User: The target is a bacterial DUF411 domain-containing protein: MGWVNHLKDAGFTVNTTDVPSVTPIKTENGVPERVSSCHTATVDGYVIEGHVPAEDIKRMLNERPDITGIAVPGMPVGSPGMEGPNPQEFPVISFDDDGELAVYNVHKP

The starting antibody Fv is: VH: QVQLVQSGAEVKKPGASVKVSCKASGYTSTLDFIHWVRQAPGQGLEWMGYIFPLIGWTKYNEKFKGKATMTSDTSASTAYMELSSLRSDDTAVYYCARSYLVKPGDMYWGQGTTVTVSS VL: DIVMTQSPSTLSASVGDRVTITCKASQSIKKRLAWYQQKPGKAPKLLISDASKLKSGVPSRFSGSGSGTEFTLTISSLQPDDFATYFCQQYKSDPYTFGQGTKLEIK

Where do they meet?

Model: The heavy chain (HC) covers target Arg34, several prolines and a hydrophobic patch around Ile93. The light chain (LC) reaches target Arg34, Asp98 and Glu100. All structures and outcomes here are computed rather than measured.

Binder residues carry HC or LC, numbered sequentially along each chain; unprefixed residues are the target's. Each variant is built on the baseline, the best design so far, and replaces it only by improving on it.

User: HC Phe33 rests against Arg34, and LC Tyr96 hydrogen-bonds to it. Would HC Phe33→Trp with LC Tyr96→Asp compromise the hold?

Model: Unlikely; the predicted hold stays about the same. Tryptophan keeps the packing and aspartate forms a salt bridge to Arg34, perhaps an even trade.

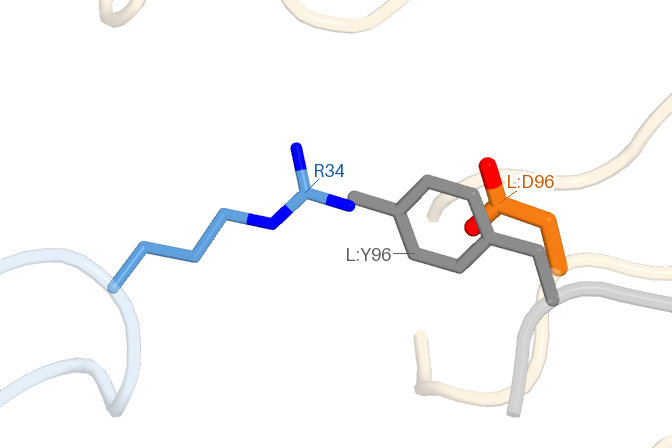
LC Tyr96→Asp beside Arg34, with the old side chain gray, the new one orange and the target blue. These views use one predicted model apiece and draw its polar contacts as dashes; the description keeps to bonds found in a majority of the models.

User: Does HC Phe33→Leu alone, beside that same arginine, outperform the baseline?

Model: It is predicted to, and becomes the baseline. Leucine only grazes Arg34, and HC Leu101 loses some packing, so the contacts don't explain the gain.

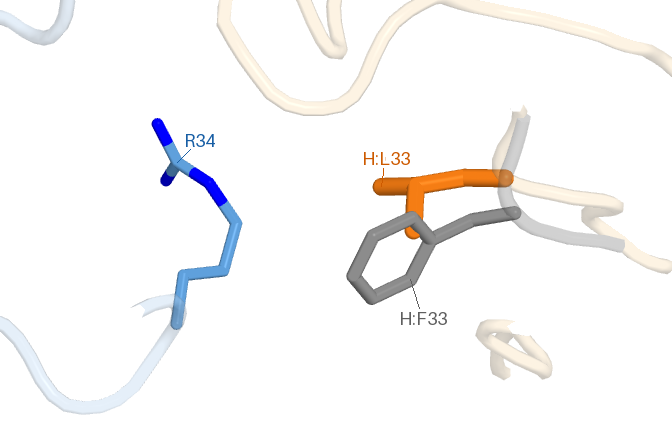
HC Phe33→Leu beside Arg34.

User: HC Leu54 in CDR-H2 lies against Pro76, Gln88 and Pro91. Is binding better or worse after HC Leu54→Lys?

Model: Far worse, by prediction, and no reliable pose emerges. A charge probably suits this proline-rich surface poorly.

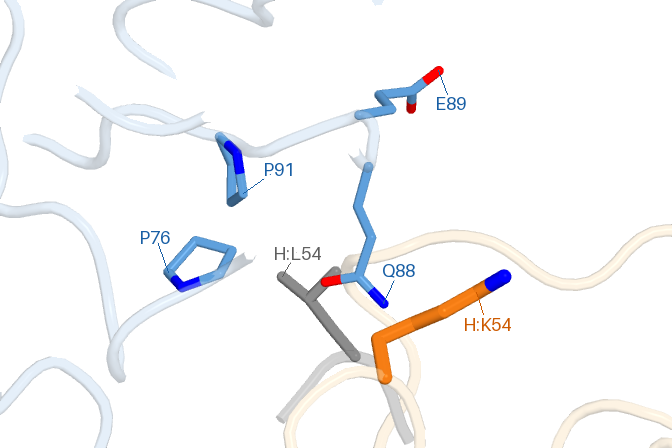
HC Leu54→Lys near Pro76, Gln88 and Pro91.

User: HC Leu31 touches Pro91, and HC Tyr50 touches Arg34. Say we make HC Leu31→His and HC Tyr50→Trp. Gain, loss or no real change?

Model: A large predicted loss. Both contacts survive and histidine also reaches Val106, leaving the cause and the responsible edit unclear.

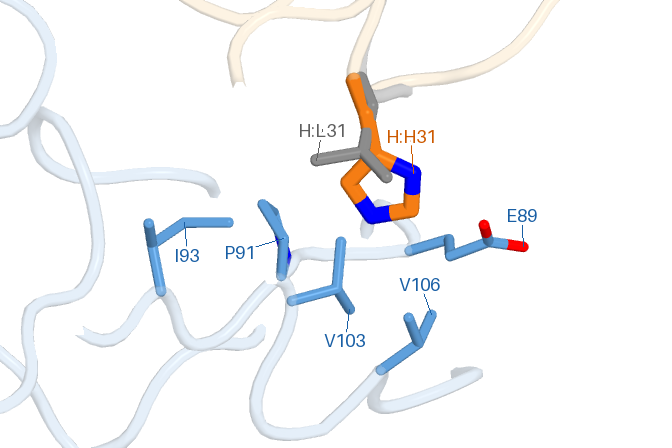
HC Leu31→His near Pro91 and Val106.

User: HC Thr30 touches Glu89, near HC Leu54 on the prolines. Would HC Thr30→Arg with HC Leu54→Gln weaken the hold?

Model: Yes, severely in the prediction, with no dependable placement of the binder. Losing leucine's nonpolar packing may be responsible, though the arginine could contribute.

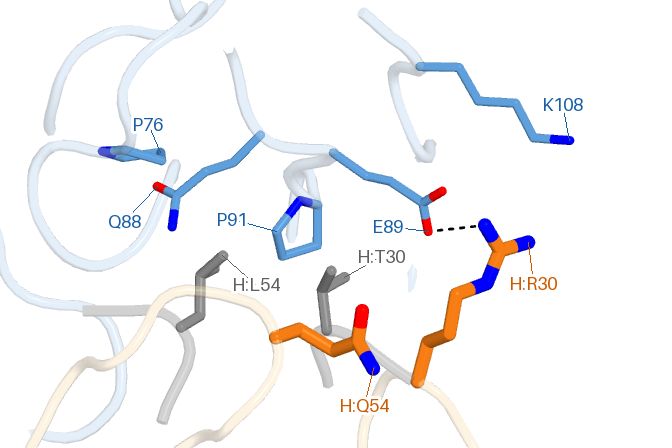
HC Leu54→Gln and HC Thr30→Arg near Pro76, Glu89 and Pro91.

User: HC Trp57 covers Ser36 and Gly74. Does HC Trp57→Leu beat the baseline?

Model: No, predicted performance is on par. Leucine meets Glu33 and Arg34 instead, suggesting the large ring is dispensable.

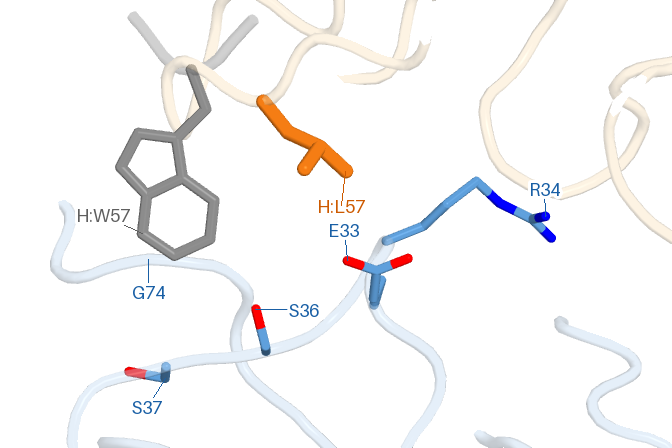
HC Trp57→Leu near Glu33, Arg34, Ser36 and Gly74.

User: LC Arg32 hydrogen-bonds to the Asp98 backbone and forms a salt bridge with Glu100. Better or worse after LC Arg32→His?

Model: Neither; binding is expected to be similar. Histidine hydrogen-bonds to Glu100, which may offset the lost interactions.

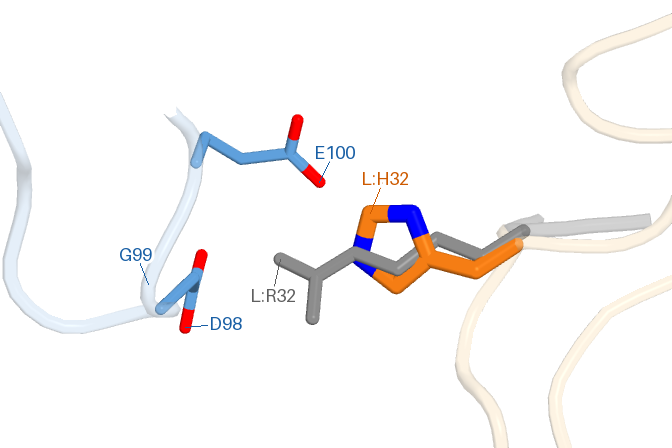
LC Arg32→His near Asp98 and Glu100.

User: HC Leu33 grazes Arg34, while HC Leu54 meets Gln88 and the prolines. Say we combine HC Leu33→Phe and HC Leu54→Ile. Gain, loss or neither?

Model: A large computed loss, without a trustworthy pose. This undoes the earlier helpful edit, and isoleucine's branching near the backbone may also fit poorly. Their effects can't be separated.

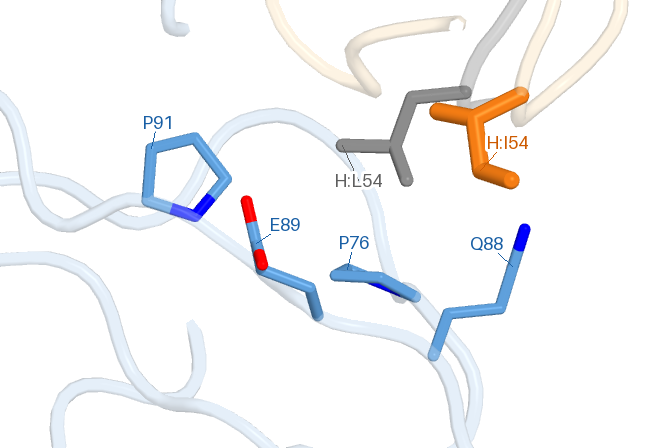
HC Leu54→Ile, laid onto the earlier design's pose, near Pro76, Gln88 and Pro91.

User: LC Lys30 forms a salt bridge with Asp98. Would LC Lys30→Phe, with HC Leu54→Tyr at the prolines, compromise the hold?

Model: Yes, the modelled hold weakens. Tyrosine keeps leucine's contacts and adds hydrogen bonds to the Glu89 and Phe90 backbones, but phenylalanine merely rests against Asp98, and HC Phe52 leaves Pro73. The lost charge pairing may outweigh the additions.

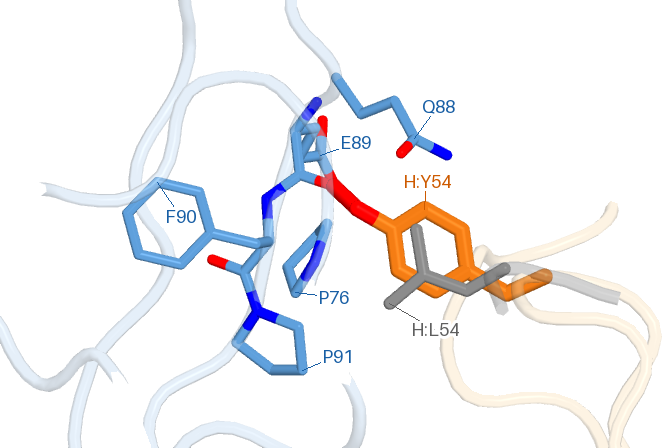
HC Leu54→Tyr near Pro76, Glu89, Phe90 and Pro91.

User: In CDR-H3, HC Ser99 has no lasting contact, while HC Val102 sits on Ile93, Leu101, Ala102 and Val103. Does HC Ser99→Asp with HC Val102→Thr outperform the baseline?

Model: Yes, by prediction, and both edits carry forward. Aspartate forms a salt bridge with Arg34, and HC Tyr100 gains a backbone hydrogen bond to it. Threonine loses Val103, and HC Lys59 loses its salt bridge to Glu33. Pairing the arginine's charge plausibly drives the gain, though this variant doesn't isolate it.

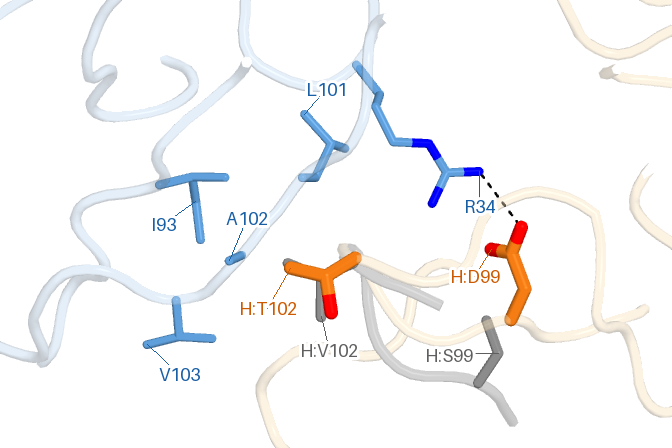
HC Ser99→Asp and HC Val102→Thr near Arg34, Ile93 and Leu101.

User: HC Leu54 now touches Glu89 and Pro91, with a backbone hydrogen bond to Gln88. HC Thr102 sits on the Ile93 patch. Better or worse after HC Leu54→Arg and HC Thr102→Ile?

Model: Worse, the prediction suggests. Isoleucine reaches Val103, but arginine retains only the backbone bond. Losing leucine's packing is the likelier cost.

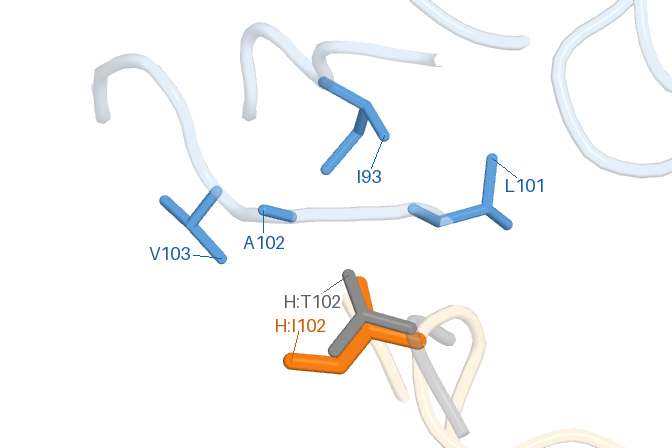
HC Thr102→Ile near Ile93, Leu101, Ala102 and Val103.

User: HC Trp57 now touches Gly74, and HC Thr102 remains on its patch. Say we make HC Trp57→Leu and HC Thr102→Val. Gain, loss or no real change?

Model: A predicted gain, so both enter the baseline. Each keeps the same partners, while HC Phe52 shifts from Pro73 to Pro91 and HC Ile55 takes over the Gln88 bond. Valine may suit the hydrophobic strands better, since the leucine edit alone is neutral on an earlier baseline.

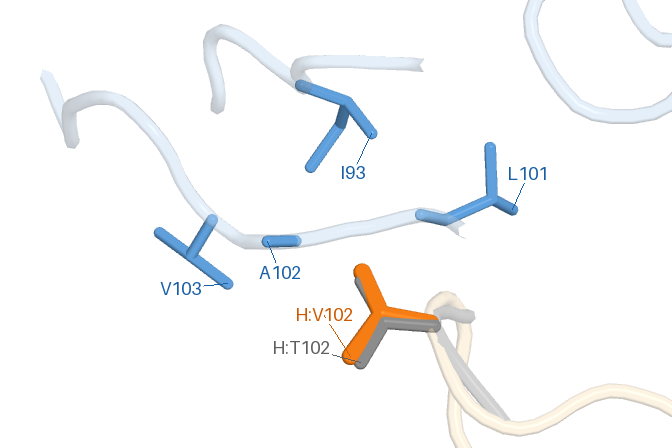
HC Thr102→Val near Ile93, Leu101 and Ala102.

User: HC Tyr100 hydrogen-bonds to Arg34 through the backbone, and LC Tyr96 also bonds to that arginine. Would HC Tyr100→His with LC Tyr96→Glu loosen the hold?

Model: Unlikely; it is predicted to tighten, and both edits stay. Histidine preserves the backbone bond, while glutamate hardly reaches Arg34. Extra negative charge nearby might help, but the contacts offer no clear explanation.

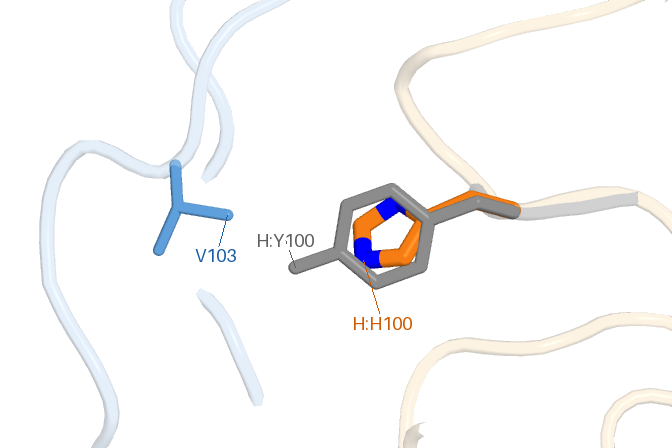
HC Tyr100→His with Val103.

User: HC Phe52 leans on Pro91, and HC Asp99 pairs with Arg34. Does HC Phe52→Trp with HC Asp99→Ser beat the baseline?

Model: No, it is predicted to underperform. Tryptophan adds Pro73, but serine makes no lasting contact, and CDR-H3's backbone bonds to Arg34 disappear. Although LC Asp94 picks up a salt bridge to Arg34, HC Asp99 may be what holds that arginine against CDR-H3.

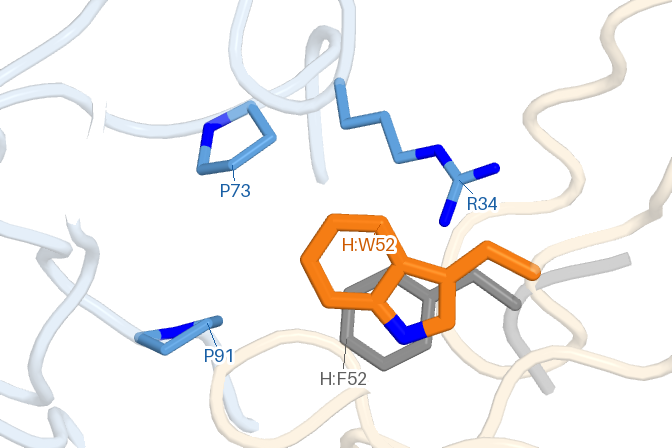
HC Phe52→Trp with Arg34, Pro73 and Pro91.

User: HC Leu33 now nestles against Arg34. Better or worse after HC Leu33→Gly?

Model: Far worse in the prediction. Glycine loses that contact, and CDR-H2's contacts rearrange. Removing the side chain probably leaves a cavity or loosens the loop.

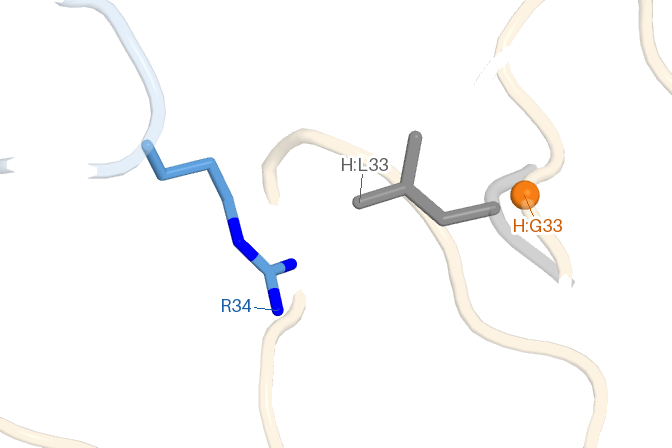
HC Leu33→Gly beside Arg34.

User: LC Arg32 now bonds to the Asp98 and Gly99 backbones and pairs with Glu100. Say we make LC Arg32→His on this baseline. Gain, loss or neither?

Model: No real change is predicted. Histidine keeps only the Asp98 bond, suggesting the salt bridge contributes little.

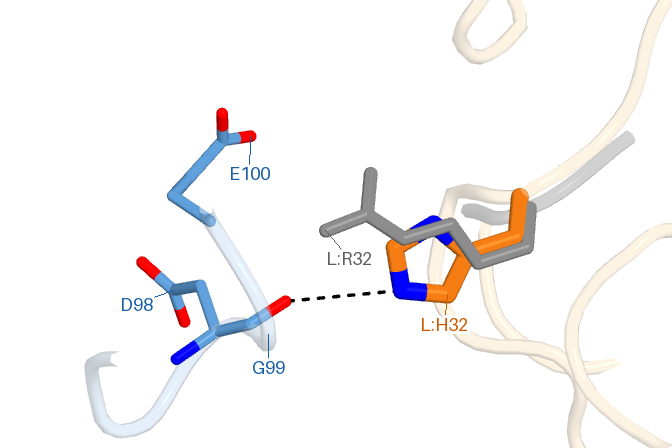
LC Arg32→His near Asp98, Gly99 and Glu100.

User: Which design is best overall?

Model: The one carrying HC Phe33→Leu, HC Trp57→Leu, HC Ser99→Asp, HC Tyr100→His and LC Tyr96→Glu. Its interface is confidently modelled, and it is predicted to bind far better than the start.

Its sequence is: VH: QVQLVQSGAEVKKPGASVKVSCKASGYTSTLDLIHWVRQAPGQGLEWMGYIFPLIGLTKYNEKFKGKATMTSDTSASTAYMELSSLRSDDTAVYYCARDHLVKPGDMYWGQGTTVTVSS VL: DIVMTQSPSTLSASVGDRVTITCKASQSIKKRLAWYQQKPGKAPKLLISDASKLKSGVPSRFSGSGSGTEFTLTISSLQPDDFATYFCQQYKSDPETFGQGTKLEIK

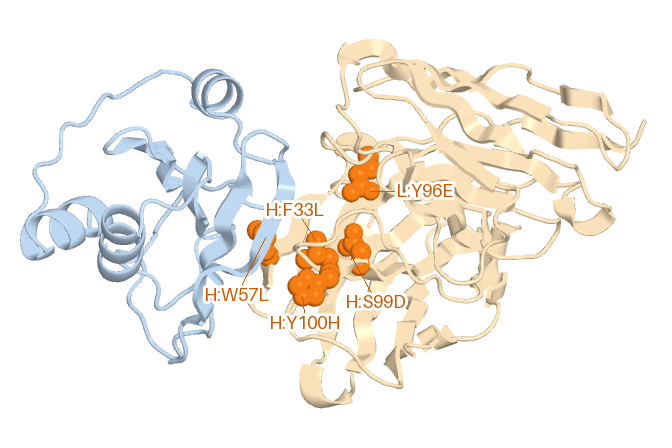
The final complex, with the target pale blue, the binder pale orange and side chains that differ from the start as orange spheres.

User: What does this target want from a binder?

Model: The predictions favor surrounding Arg34 with an aspartate at HC 99, backbone hydrogen bonds from CDR-H3 and a medium-sized hydrophobic side chain at HC 33, where leucine beats both phenylalanine and glycine. HC His100 and LC Glu96 are supported only as a pair.

They also favor nonpolar packing, with HC Leu101 and HC Val102 on the Ile93 patch and HC Phe52, HC Leu54 and HC Ile55 along the proline-rich surface. HC 57 tolerates leucine, and LC 32 tolerates histidine.

They argue against stripping the side chain from HC 33 or replacing HC Leu54. Every variant lacking HC Leu54 fares worse, though only lysine appears there without a second edit. Extra contacts alone don't ensure better predicted binding.